# Designing a minibinder for ribosomal protein uL23

The target was large ribosomal subunit protein uL23 from Bacteria candidate phyla.

Target sequence: MAKTLIHRPVISEKSISQGTVNKYTFVVDKSASKPLIADAIAKLFKVTVEDVRIINQRGKLKRFRRVLAKRSDRKKAVVTLKSGDRIALFEENK

Starting binder: DYPMVENAFDAMEELVEKGVPKLAEIVDFGLNYIIWFVRWRLGRRLSRRELRELERLKRKVIRLILEGKSAKEIIRALREMRRAVMRILYKHQ

This is the structural model for those sequences.
Amino acid sequence: MAKTLIHRPVISEKSISQGTVNKYTFVVDKSASKPLIADAIAKLFKVTVEDVRIINQRGKLKRFRRVLAKRSDRKKAVVTLKSGDRIALFEENK
Amino acid sequence: DYPMVENAFDAMEELVEKGVPKLAEIVDFGLNYIIWFVRWRLGRRLSRRELRELERLKRKVIRLILEGKSAKEIIRALREMRRAVMRILYKHQ
């Protein structure tokens, strides 16, 4: 079975601000590489990807019934598009 | 009216016809994006049954790609999912 490479966009106050500078954030699979992410975004949305930056977000330790448990780590990709290119994630709701 | 959903399906069909490298990975991303959009757009209005239907249809598309089935078969499955997505979106409009 194919591994899910890009799980979902991140919708937050920060991601809205990043949209004004052509940056989009996605939660991605730990195995996802920058070239694959860029290729998928470019092909799916017919945009030019100028940069992909990876953010590895470590999970926090949590206690559960006297057992320490770590929340899942998250890998995020911040995708920068060419000026004038946009992904219509947030504009479809007008 | 959901042009970004339609455009995403059109893009995936085009890629299937072309036979690009890493097709399964790209289509998996596209279909996950569509399911995410449906969940976000409908919120609680999206039933668990409807979500399971969309996930089942996605798994069918990906299975056909990984099994090396013809572009015609894969596109037929994509269109089945497209119809389900649009039906669900307009049902709750």

All structures and binding outcomes described here were computed, and none was measured.

## The faces of binder helices 1 and 2

Trial 1 made P3->I and A8->L, and the target was predicted to be engaged far worse than by the baseline, the starting design. Binder P3 had rested against target E92, while A8 only grazed target L44. Both mutations added hydrophobic bulk, but the variant could not be placed reliably, so the contacts offered no explanation.

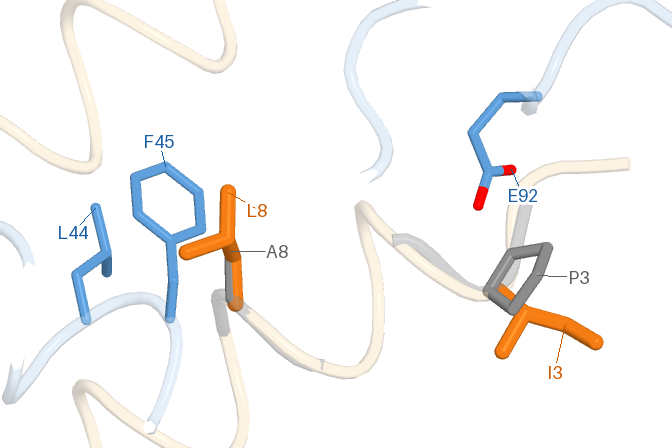
A8->L and P3->I overlaid on the earlier pose, with old side chains gray, new ones orange and target L44, F45 and E92 blue. Dashes in these pictures mark polar contacts in a single prediction; the text counts only contacts that most of the models share.

In trial 2, the predicted outcome of L15->R with Y33->F was a large loss of binding. Binder L15 had lain against target K43, and Y33 against target F45 and L89. Arginine may have been repelled by the lysine, while phenylalanine lacked the tyrosine hydroxyl. The pose was too uncertain to implicate either.

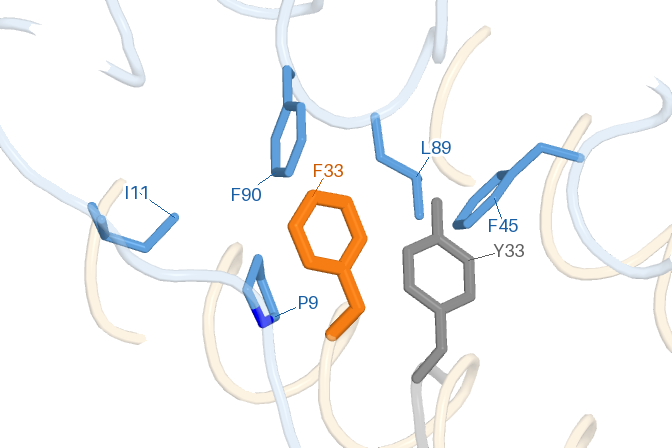
Y33->F with target P9, I11, F45, L89 and F90.

Trial 3 paired N32->S with W40->I, and the modelled hold became much looser. Binder N32 had brushed target T4, I6 and H7, and W40 had brushed target I11 and N93. Smaller side chains may have given up useful coverage, though no dependable pose emerged.

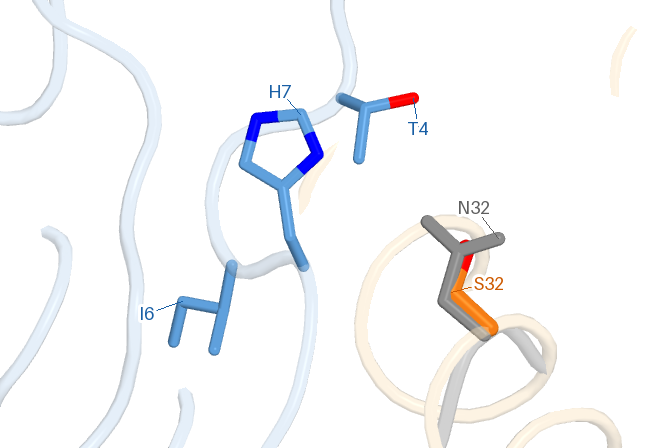
N32->S overlaid on the earlier pose, near target T4, I6 and H7.

## The binder's loop and outlying positions

With M4->F, K22->Y and D28->E in trial 4, predicted engagement was worse than the baseline's. Binder M4 had no steady partner, K22 had leaned on target L36, and D28 had hydrogen-bonded to target T4. Glutamate's extra length could have upset that bond, but the new arrangement was unresolved.

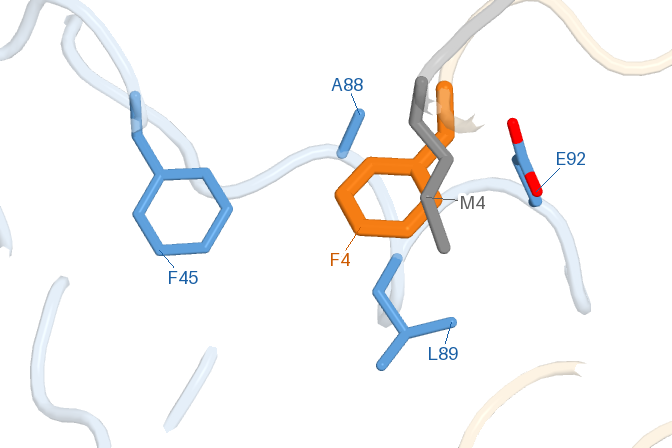
M4->F with target F45, A88, L89 and E92.

Trial 5 combined K22->E, R59->L and I62->F, for a predicted loss of binding. In binder helix 3, R59 had made no lasting contact and I62 had skimmed target A2. The loop mutation reversed a charge beside target L36, possibly unwelcome with target D39 nearby. No trustworthy pose was available to check this.

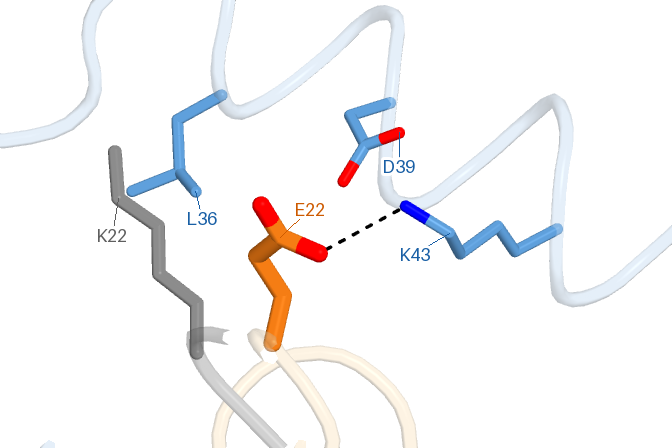
K22->E with target L36, D39 and K43.

Trial 6 introduced E14->Y, D28->H and R59->N, and the computed hold loosened. The mutations removed the carboxylates behind binder E14's salt bridge to target K46 and D28's hydrogen bond to target T4. Either loss could have mattered, but the variant's placement was uncertain.

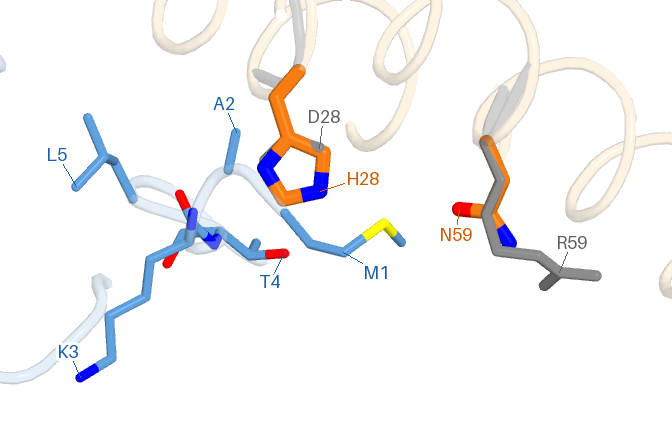
D28->H and R59->N overlaid on the earlier pose, near target M1, A2, K3, T4 and L5.

With P3->I and L66->E in trial 7, the target was predicted to be engaged less well. Binder P3, which had met target E92, was replaced again, and helix 3 gained an acid where L66 had no regular partner. Without a reliable pose, the result went unexplained.

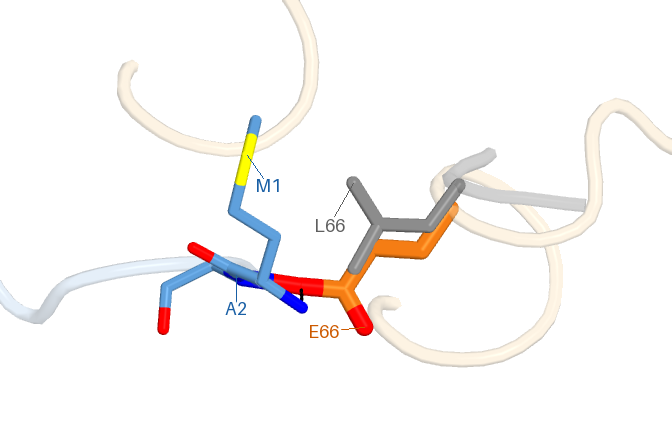
L66->E with target M1 and A2.

Trial 8 made P3->I, V20->E and L66->D, and the outcome was a predicted gain in binding. Binder V20 had made no steady contact, whereas E20 lay along target K43 and formed a salt bridge with it, despite the like charge of target D39 close by. Binder D66 lightly touched target M1 and A2, and I3 lost proline's contact with target E92. The bridge was a plausible cause, though no variant isolated it. All three mutations entered the baseline.

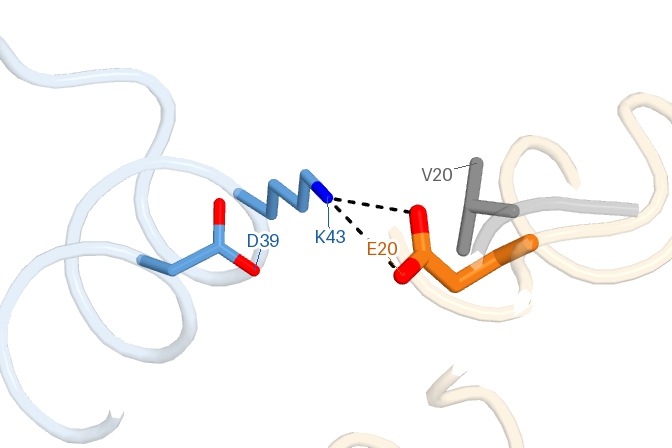
V20->E with target D39 and K43.

## The target's hydrophobic patch and N-terminal stretch

Trial 9 brought in M4->L, E14->P and F29->W, and the modelled hold was much looser. Binder F29 had nestled among target I6, F26, I41, L44 and F45, where tryptophan may have been too large. Proline removed the acid paired with target K46 and could also have distorted helix 1. Binder M4 had only skirted target A88 and L89. The uncertain pose left these explanations open.

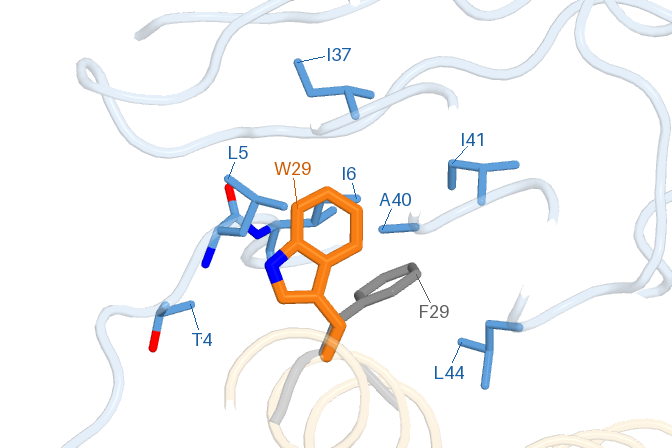
F29->W overlaid on the earlier pose, among target T4, L5, I6, I37, A40, I41 and L44.

With D1->S and N32->R in trial 10, predicted engagement was better than the baseline's. Where binder N32 had made glancing contacts, R32 lay against target T4 and H7 and hydrogen-bonded to T4. Arginine's reach and hydrogen-bond donors seemed to suit this polar edge. Binder S1 gave up a faint contact with target E92, perhaps also easing repulsion between acids. Both mutations were carried forward.

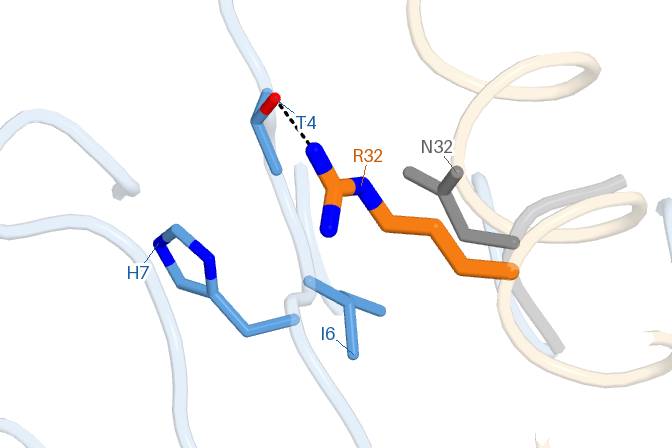
N32->R with target T4, I6 and H7.

In trial 11, A8->L with K22->H gave a predicted gain in binding. Binder L8 settled against target L44 and F45, hydrophobic surface that alanine had scarcely reached, while H22 kept the contact with target L36. Binder I26 also gained target L44, and Y33 gained target P9 and F26, suggesting a closer overall fit. Both mutations joined the baseline. A8->L had also been part of the large predicted loss in trial 1, so its value may have depended on the mutations around it.

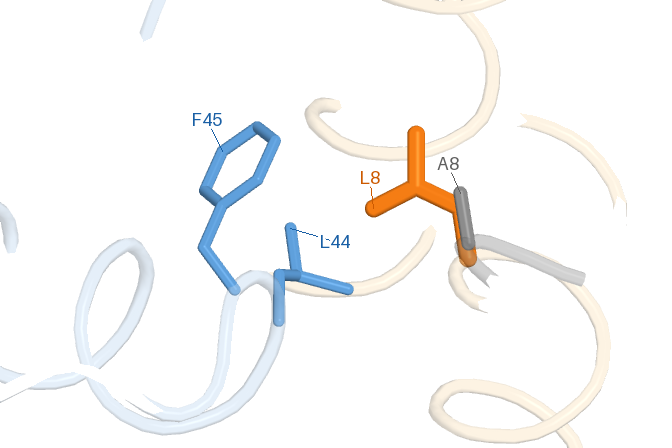
A8->L with target L44 and F45.

Trial 12 made E14->F, E25->D and F29->Q, and the computed hold loosened sharply. Binder E25 had only grazed target A2, K3 and L5. The other mutations removed the salt bridge to target K46 and replaced the ring in the hydrophobic patch with a polar amide. Either could have been costly, but no credible pose distinguished them.

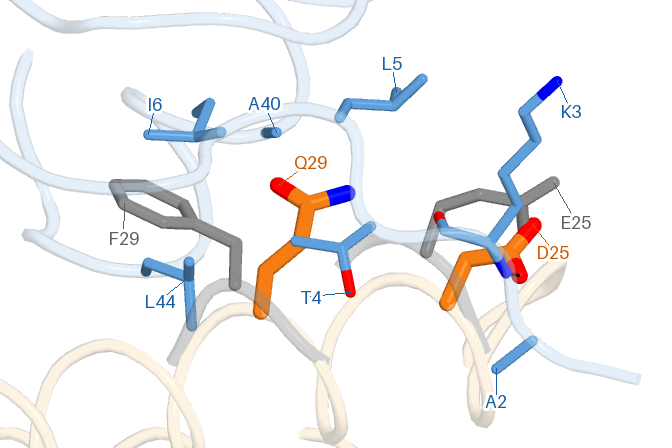
F29->Q and E25->D with target A2, K3, T4, L5, I6, A40 and L44.

With A11->D and W36->K in trial 13, the target was predicted to be engaged far worse. Binder A11 had sat against target L44, and W36 had covered target P9 and I11. Both mutations put charge at nonpolar contacts, where shedding water would probably be costly, though the variant could not be positioned with confidence.

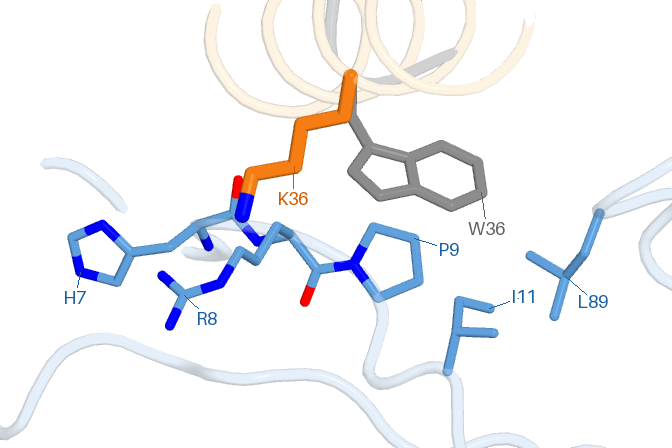
W36->K overlaid on the earlier pose, near target H7, R8, P9, I11 and L89.

## Helix 2 and the interface margins

In trial 14, the outcome of D28->S with Y33->F was a predicted loss of binding. Binder F33 kept tyrosine's contacts with target P9, F26, F45 and L89, while S28 still brushed target T4 but no longer L5. Binder W36 gained target R8 and F37 gained target L89, but W40 lost target F90. These mixed shifts did not clearly explain the result, although Y33->F had now appeared in two unfavorable variants.

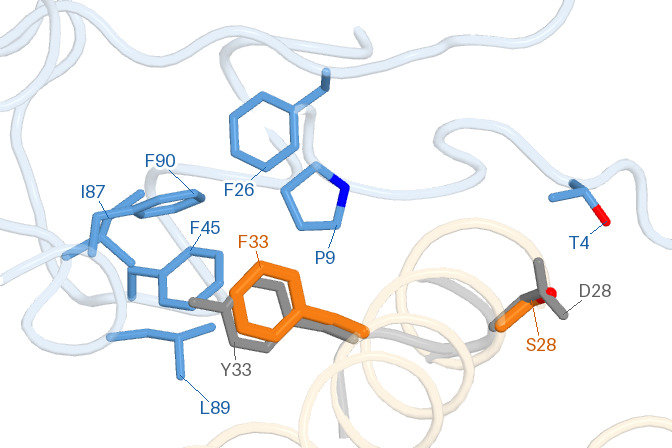
Y33->F and D28->S with target T4, P9, F26, F45, I87, L89 and F90.

Trial 15 paired M4->V with R41->T, leaving the modelled hold neither tighter nor looser. Binder V4 skimmed target A88 and E92, much as methionine had skimmed A88 and E91. Binder T41 lost arginine's faint contact with target E92, and W40 gained target I11. Both mutated positions appeared peripheral, and the baseline was kept.

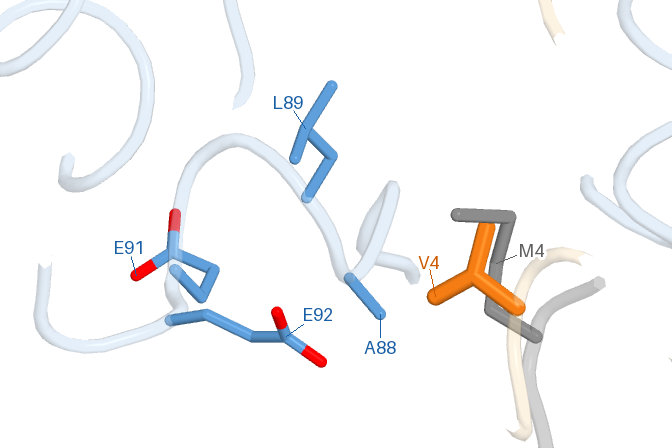
M4->V with target A88, L89, E91 and E92.

With E20->F and R32->Q in trial 16, predicted engagement fell below the baseline's. Binder F20 still lay against target K43 but could not form a salt bridge. Binder Q32 only brushed target T4, I6 and H7, losing arginine's hydrogen bond. Binder D28 bonded to target T4 instead, and M4 and F37 gained target L89, while W40 lost target F90. The new contacts apparently did not make up for the lost ones.

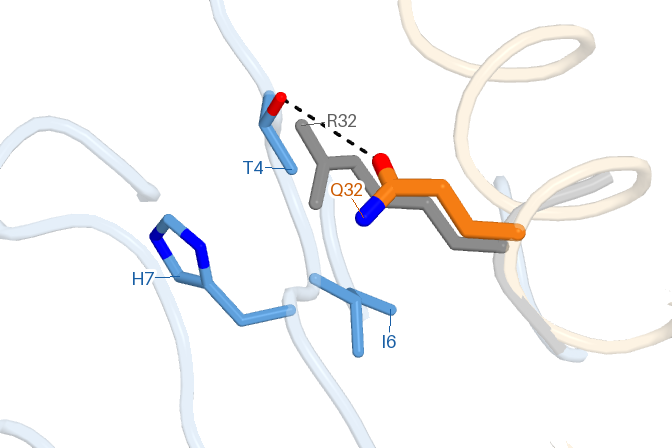
R32->Q with target T4, I6 and H7.

## What the target wants from a binder

The best design came from trial 11 and carried D1->S, P3->I, A8->L, V20->E, K22->H, N32->R and L66->D. It was predicted to bind far better than the start, with a confidently modelled interface.

Final binder: SYIMVENLFDAMEELVEKGEPHLAEIVDFGLRYIIWFVRWRLGRRLSRRELRELERLKRKVIRLIDEGKSAKEIIRALREMRRAVMRILYKHQ

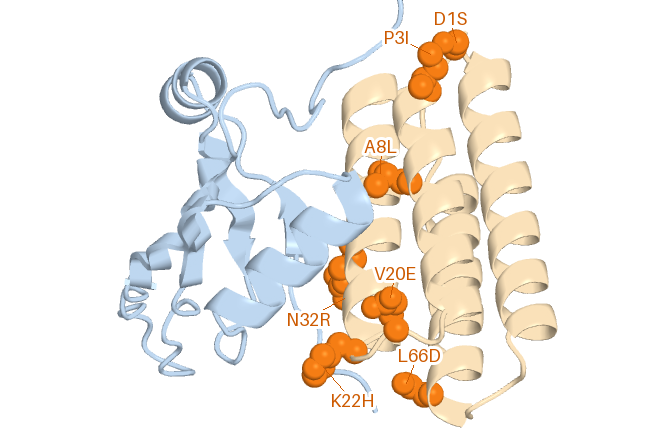
The final complex, with the target pale blue, the binder pale orange and side chains that differ from the start shown as orange spheres.

The predictions favored an aromatic face on binder helix 2: F29 among target I6, F26, I41, L44 and F45, Y33 against target P9, F26, F45 and L89, W36 over target P9 and I11, and W40 on target F90. Aliphatic binder residues L8, A11 and I26 converged on target L44, with L15 along target K43 and H22 beside target L36.

Around this core, they favored acids at binder positions 14 and 20 for target K46 and K43, and a long hydrogen-bond donor, arginine, at position 32 for target T4. Binder D66 added a hydrogen bond to the backbone of target A2. Binder positions 4 and 41 seemed more tolerant.

The predictions disfavored variants that put charge at binder positions 11, 15 or 36, replaced F29 or W40, dropped the Y33 hydroxyl, or removed either salt bridge. Because every trial combined mutations, these preferences remained inferences about individual positions.